Side-chain substitutions in a minibinder against Bacillota OsmC

The starting design was an 83-residue helical minibinder modelled against osmotically inducible protein OsmC from Bacillota. All structures were computed, and each effect described here reflects a prediction of interface quality rather than a measurement.

Target sequence: MGQKVQAEVVFGNKFEGELLLKEGSISIGMKPHQTSPYRLLQGALVSCFHSTFMDVMEKKRKTFEGVSYVTEGEKRDEVPATLKTLHMNIVVKGASDEKAVMKSFEMAAKYCSVFQTISHVAEITYNVTFE

Starting binder sequence: PLFRLKASSREEAVRAAVRQMELMYGMPDFDRKARIVLKRYLGDDAYVDSLSEEQAADLFSDLLDEVKEDPDVAVRVFEILNQ

This is the structural model for those sequences.
Amino acid sequence: MGQKVQAEVVFGNKFEGELLLKEGSISIGMKPHQTSPYRLLQGALVSCFHSTFMDVMEKKRKTFEGVSYVTEGEKRDEVPATLKTLHMNIVVKGASDEKAVMKSFEMAAKYCSVFQTISHVAEITYNVTFE
Amino acid sequence: PLFRLKASSREEAVRAAVRQMELMYGMPDFDRKARIVLKRYLGDDAYVDSLSEEQAADLFSDLLDEVKEDPDVAVRVFEILNQ
Repeated sequence: MGQKVQAEVVFGNKFEGELLLKEGSISIGMKPHQTSPYRLLQGALVSCFHSTFMDVMEKKRKTFEGVSYVTEGEKRDEVPATLKTLHMNIVVKGASDEKAVMKSFEMAAKYCSVFQTISHVAEITYNVTFE
Repeated sequence: PLFRLKASSREEAVRAAVRQMELMYGMPDFDRKARIVLKRYLGDDAYVDSLSEEQAADLFSDLLDEVKEDPDVAVRVFEILNQ
């Protein structure tokens, strides 16, 4: 039996709501401090991808000082406009071993569950820059 | 046995070896299992025991590269993973 996953999201009578956390929430809506459906989708991808990347790097005993992600998506020109592509621009600061970083991202692409989930509908690509 | 892998062809055994070695990175006992694979492949337990965790991980990564590039190495490692 596969692991079950759950989320609780509540709205009132307008597009303004909360994704509930154990403590607090993530605000959803049209205001500047609120997130959107596609920001949540892209955030989920990056979070899962980075977590898997970190696990592999730890097992390799390789280090880095920081990683940042800028994602860009393109929807299909149809109705509904489903996601066609997602690209991650990745900057890794202070890598102890750049080859290990690249291999760890390759592993993350293969084994991150959210990455693989989204890849059923969208082509996911990424590039890595070292600083 | 370290793992119980199945393959009905040489090509399946090659793919299974790569996949299983990659899956090891997600396991909490990676260092212990990696050293078992290295010992079985190299036949020199004392040498493998002398390695730091980083050195063992580097050597395991090198072996995985060889498994990906050489089907004969991959089949041998497939057998090692099932010992």

The binder lay across two helical stretches of the target and an adjoining loop. From its helix 1, E22, L23 and Y25 met a surface formed by target V56, K60, M107, K110 and Y111, while Y25, loop residue M27 and helix 2 residue F30 engaged target K59. From helix 4, A57 rested on target K60, and E53, E54, D58 and D65 formed salt bridges with target R61, K62 and K103. Each variant was made from, and compared with, the current lead, initially this design. All substitutions refer to the binder.

1. E54V, in helix 4, was predicted to destabilize the complex. The glutamate had lain against target R61 and formed a salt bridge with target K62. Valine is shorter and uncharged, so it probably suited this basic loop poorly, although the variant had no reliable pose in which to check.

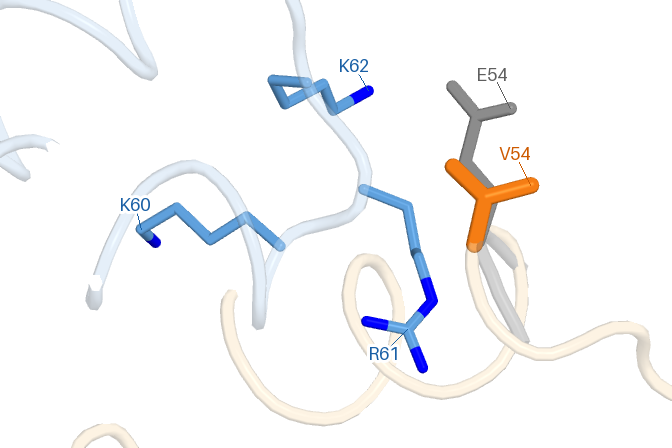
E54V overlaid on the earlier design's pose near target K60, R61 and K62, with the old side chain gray, the new one orange and target residues blue. The close-ups each come from a single predicted structure, whose polar contacts are dashed; the description keeps to bonds found in a majority of the models.

2. Y25V in helix 1, combined with E54K in helix 4, was computed to be unfavorable. Y25 had covered target V56, K60 and M107, a span too wide for valine, and lysine at 54 would bring a positive charge toward target R61 and K62. The binder could not be placed with confidence, and either substitution may have been responsible.

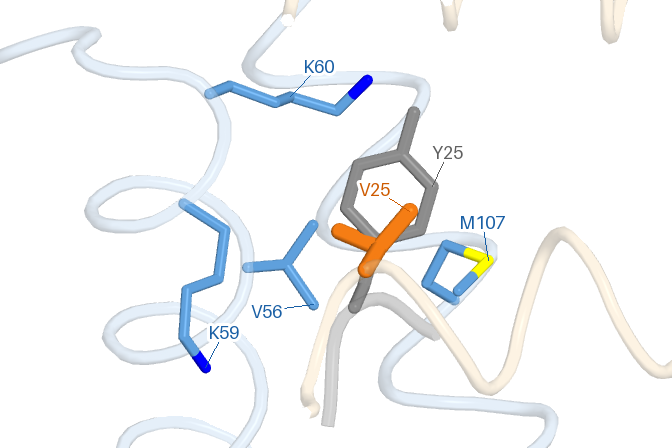
Y25V superimposed on the earlier pose, with target V56, K59, K60 and M107.

3. For Y25Q alone, the predicted effect was negative. Glutamine could in principle keep the backbone hydrogen bond to target K59, but it lacks the broad ring that had packed on target V56, K60 and M107. The docking was uncertain, so loss of that packing remained an inference.

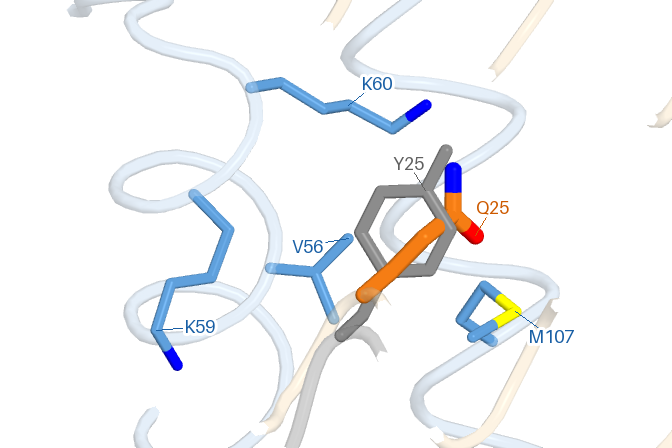
Y25Q shown on the earlier pose beside target V56, K59, K60 and M107.

4. E54F was computed to be unfavorable. An aromatic ring can stack against an arginine such as target R61, but it cannot replace the salt bridge to target K62. No dependable pose emerged. Failure to gain from either a small or a large hydrophobic residue suggested that charge mattered here.

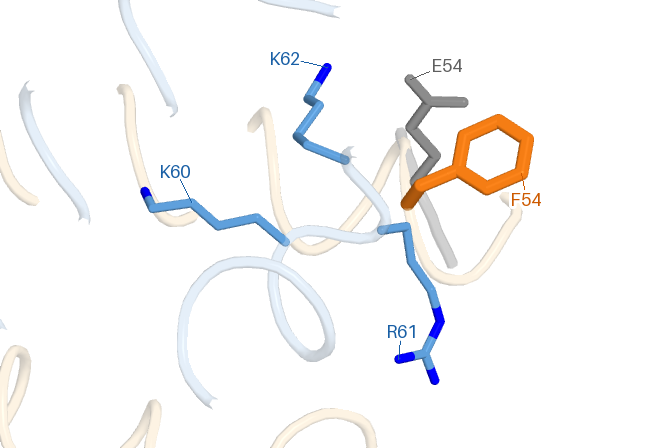
E54F overlaid on the earlier pose, with target K60, R61 and K62.

5. Together, E22V in helix 1 and D65I in helix 4 were predicted to destabilize the complex. E22 had packed on target M107, K110 and Y111, with a salt bridge to K110 and a hydrogen bond to Y111, and D65 had paired with target K103. Neither replacement can make these polar interactions. The binding mode was unresolved, and the two effects could not be separated.

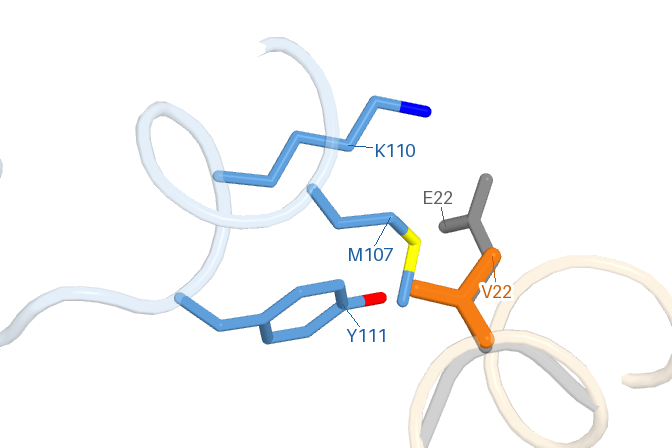
E22V placed on the earlier pose near target M107, K110 and Y111.

6. The predicted effect of L23F, in helix 1, was negative. Leucine had rested against target Y111. Phenylalanine is also hydrophobic, but its larger, rigid ring may have fitted the space less well. With no trustworthy pose, the contacts could not settle the cause.

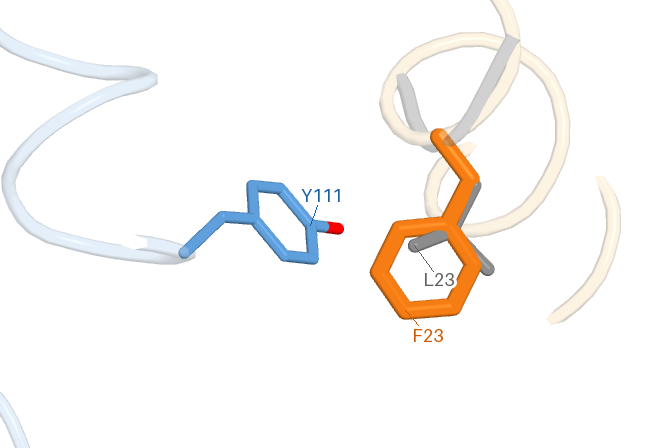
L23F superimposed on the earlier pose next to target Y111.

7. D58N, in helix 4, was predicted to destabilize the complex. Asparagine nearly matches aspartate in shape but lacks the charge that had formed a salt bridge with target K62. Although the variant's placement was uncertain, so conservative a change pointed to the charge itself as useful.

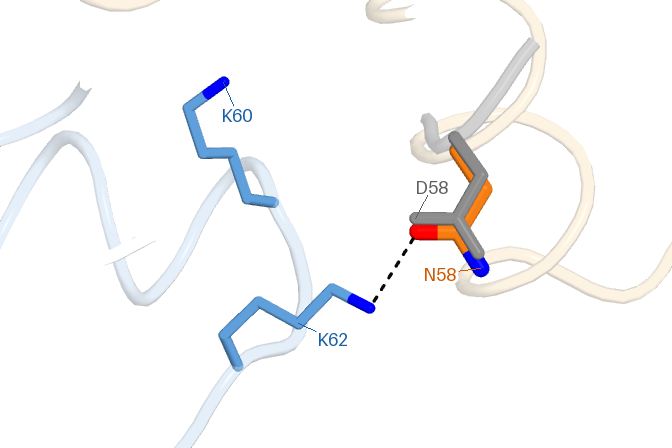
D58N with target K60 and K62.

8. F30R in helix 2 and E54K in helix 4 were jointly computed to be unfavorable. F30 had packed against target K59, and E54 had engaged target R61 and K62. Both substitutions put positive side chains opposite this basic stretch, making repulsion a plausible explanation, but no reliable pose was obtained and neither could be singled out.

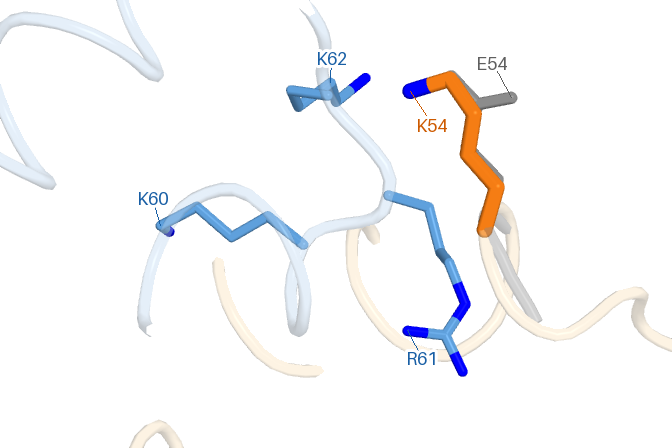
E54K overlaid on the earlier pose, with target K60, R61 and K62.

9. For E53Y, in helix 4, the predicted effect was negative. Glutamate had both packed on target R61 and formed a salt bridge with it. Tyrosine could offer packing but no complementary charge, which may explain the result, though the arrangement of this complex was also uncertain. The starting design remained the current lead.

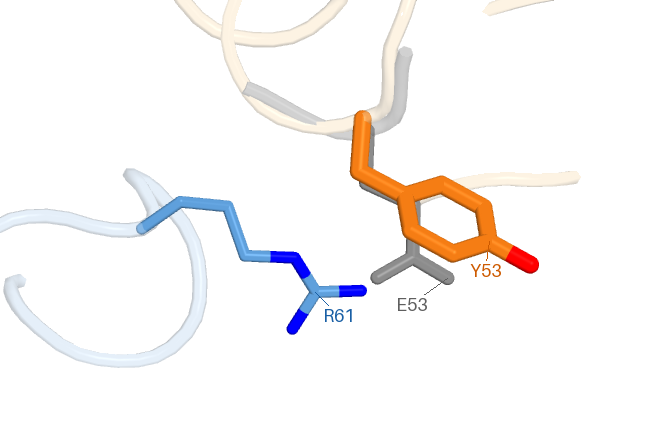
E53Y beside target R61.

10. G26F, in helix 1, was predicted to stabilize the complex by a large margin. Glycine had only grazed target K59, whereas the phenylalanine ring packed on target T52, D55, V56, M107 and Y111, spanning both helical stretches. Filling this largely nonpolar space was the likely source of the gain. Elsewhere, binder Y25 exchanged packing on target V56 for target K59, and binder S61 gained a hydrogen bond to target K60. Binder D31 replaced E53 as the salt-bridge partner of target R61, showing that the E53 bridge was dispensable in this setting. The variant became the current lead.

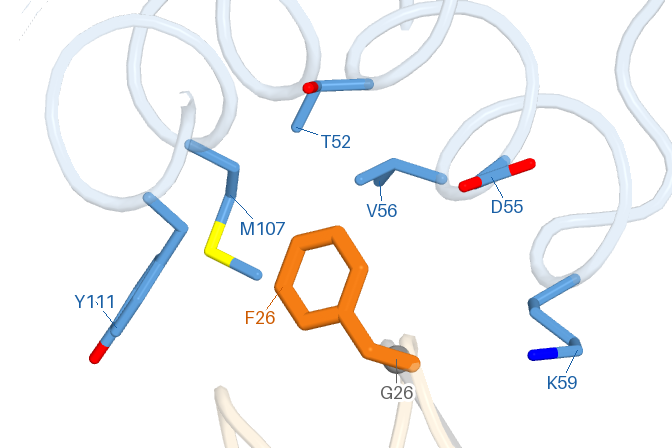
G26F among target T52, D55, V56, K59, M107 and Y111.

11. E22I with D65K was computed to be strongly unfavorable. Isoleucine cannot form the polar bonds of E22 with target K110 and Y111, and lysine at 65 would face target K103 with a like charge. Either could have contributed. Even with F26 present, the binder no longer had a well-defined placement.

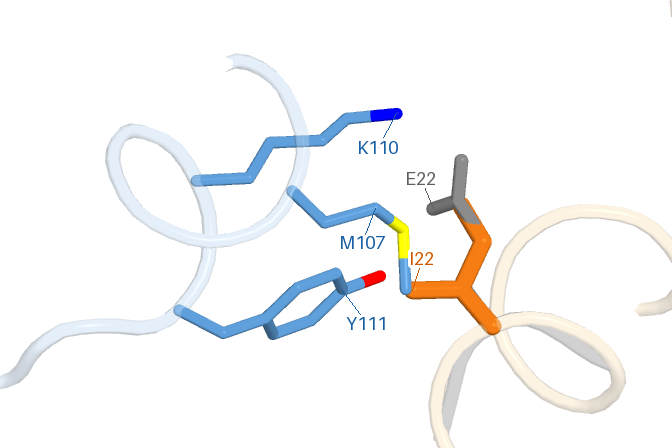
E22I shown on the earlier pose with target M107, K110 and Y111.

12. E54W and D58E, both in helix 4, had a large negative predicted effect. W54 still packed on target R61 but lost the salt bridge to target K62, while E58 kept its own bridge to that lysine. Binder E53 again paired with target R61 in place of D31, binder S61 lost its hydrogen bond to target K60, and binder E22 stopped packing on target K110. Loss of the acid at 54 fitted the earlier results there, but the longer side chain at 58 may also have disturbed the fit.

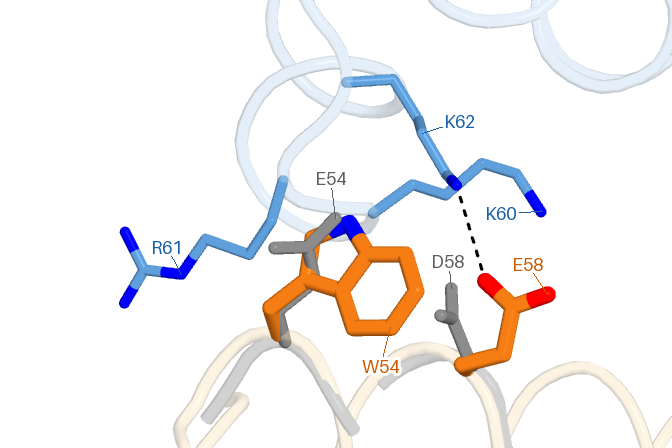
E54W and D58E with target K60, R61 and K62.

13. R19Q in helix 1 with D65E in helix 4 was computed to be essentially neutral. Glutamine, like the arginine before it, only brushed target Y111, and E65 preserved the salt bridge to target K103. Position 65 therefore appeared to accept either acid. The current lead was kept.

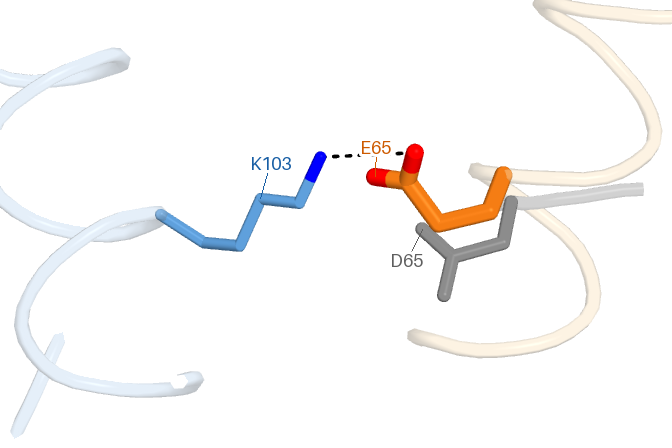
D65E next to target K103.

14. Y47K, in helix 3, was predicted to stabilize the complex. Neither tyrosine nor lysine made a persistent contact with the target, so the interface contacts did not explain the gain. An indirect effect on the binder's own fold was possible but unproven. K47 was carried forward with F26.

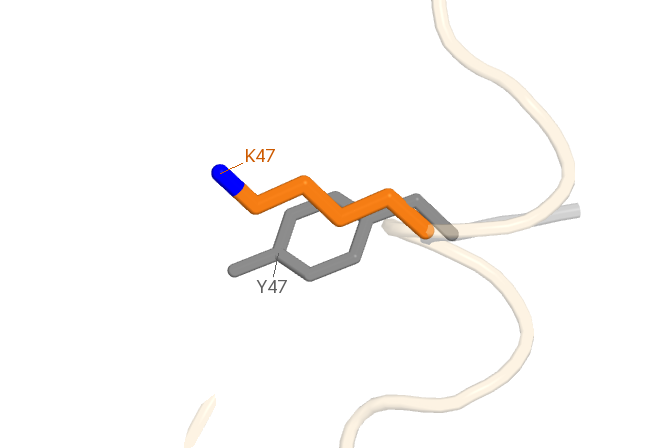
Y47K, with no target residue close enough to be drawn.

15. For S61D in helix 4 together with E79D in helix 5, the predicted effect was positive. Binder S61 had formed a hydrogen bond with target K60, whereas D61 formed salt bridges with both target K60 and K103. Position 79 stayed clear of the target with either residue. An acid between two lysines was the more plausible explanation, although S61D was not tested alone. Both substitutions entered the current lead.

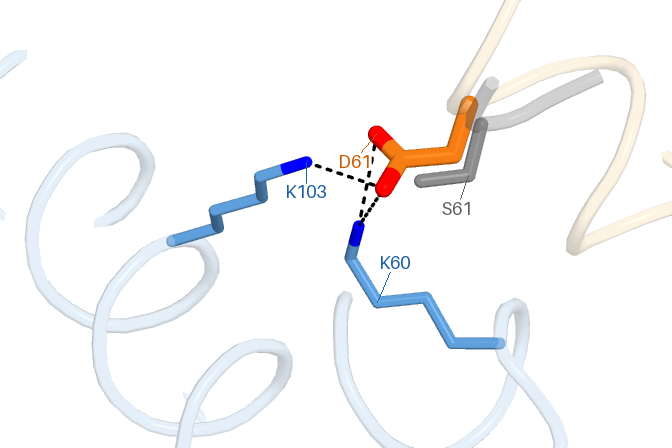
S61D with target K60 and K103.

16. M27E, in the loop after helix 1, left the predicted stability about the same. Both residues formed a hydrogen bond to target K59 through the backbone, which does not require a particular side chain, and the added carboxylate gained no salt bridge. M27 was retained.

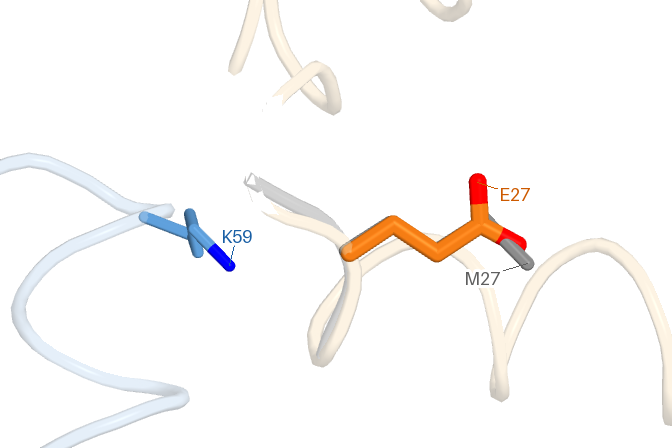
M27E beside target K59.

17. Y25A combined with D65T was predicted to destabilize the complex substantially. Y25 had packed on target K59, K60 and M107 and formed a backbone hydrogen bond to K59, whereas alanine made only glancing contacts. T65 scarcely reached target K103, and that salt bridge disappeared. Binder F26 also lost its packing on target D55, and binder M27 its hydrogen bond to target K59. Binder E53 took over target R61 from D31, and binder D58 came close to the like-charged target D97. These changes suggested a shift across the interface, which could not be assigned to either substitution alone.

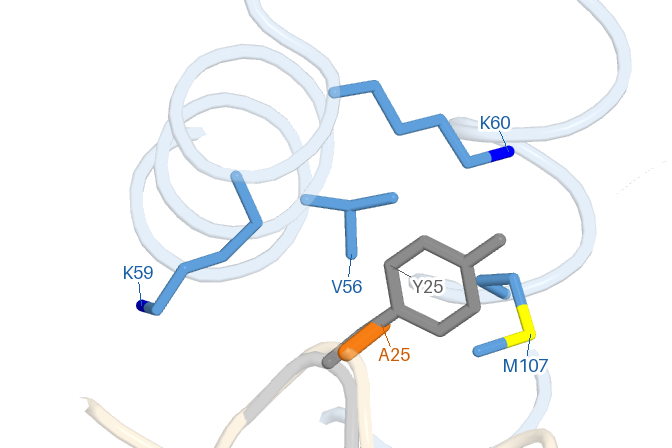
Y25A with target V56, K59, K60 and M107.

18. E22A was computed to be highly unfavorable. Alanine still packed on target M107 and Y111, but it lost the hydrogen bond to Y111 and both the packing and the salt bridge with target K110. This single substitution isolated position 22 and suggested that the reach and carboxylate of glutamate supplied much of its value, consistent with the paired variants carrying valine or isoleucine.

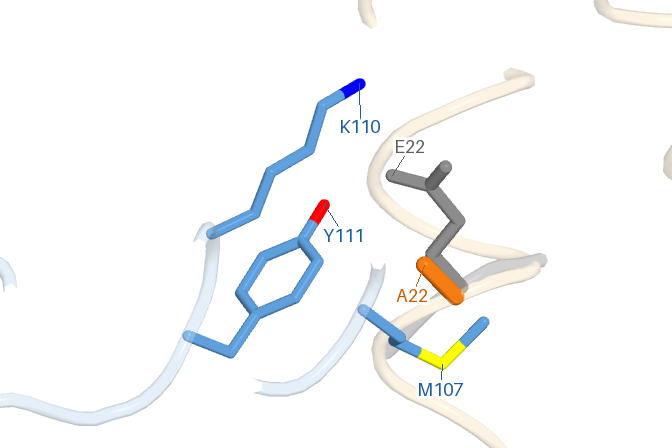
E22A near target M107, K110 and Y111.

19. The predicted effect of L23A was negative. Leucine had packed on target Y111, while alanine kept no stable contact with the target. Taken with L23F, this suggested that the site suited a hydrophobic side chain of intermediate size. The current lead was unchanged.

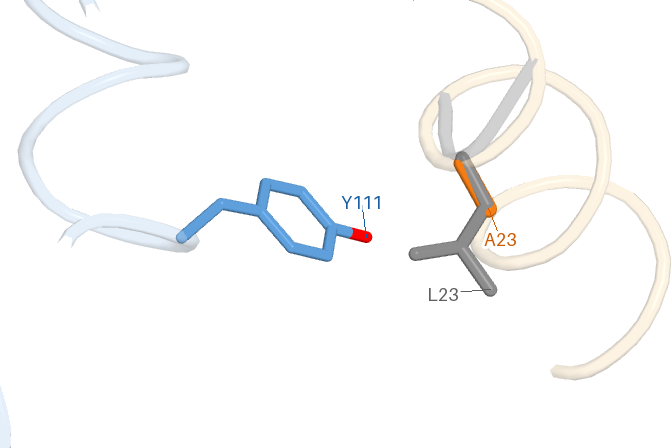
L23A next to target Y111.

The best design overall was variant 15, which carried G26F, Y47K, S61D and E79D. Its modelled interface was well defined, and its complex was predicted to be much more stable than that of the starting design.

Final binder sequence: PLFRLKASSREEAVRAAVRQMELMYFMPDFDRKARIVLKRYLGDDAKVDSLSEEQAADLFDDLLDEVKEDPDVAVRVFDILNQ

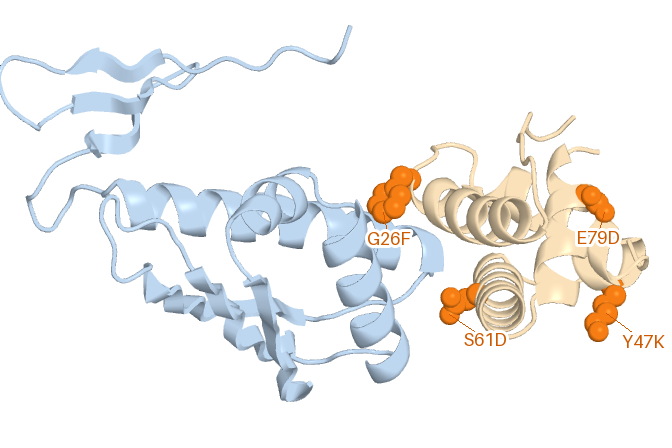
The whole final complex, with the target pale blue, the binder pale orange and side chains that differ from the start shown as orange spheres.

The predictions favored a binder that fills the patch around target V56, M107 and Y111 and presents acids to the surrounding basic residues. In helix 1, this meant phenylalanine at 26 spanning the patch, tyrosine at 25 against target K59, K60 and M107, leucine at 23 on target Y111, and glutamate at 22 bonding to target K110 and Y111. In helix 4, it meant E54 and D58 facing target K62, D61 between target K60 and K103, and either acid at 65 facing target K103, although the evidence at 61 and 65 came only from paired substitutions. Binder F30, D31 and A57 completed the contacts with target K59, R61 and K60, respectively, while positions 19 and 27 tolerated the changes tried. The predictions argued against shrinking the side chains at 22, 23 or 25, placing phenylalanine at 23, removing the acids that face the target's lysines, or introducing positive charge opposite target residues 59 to 62 and K103.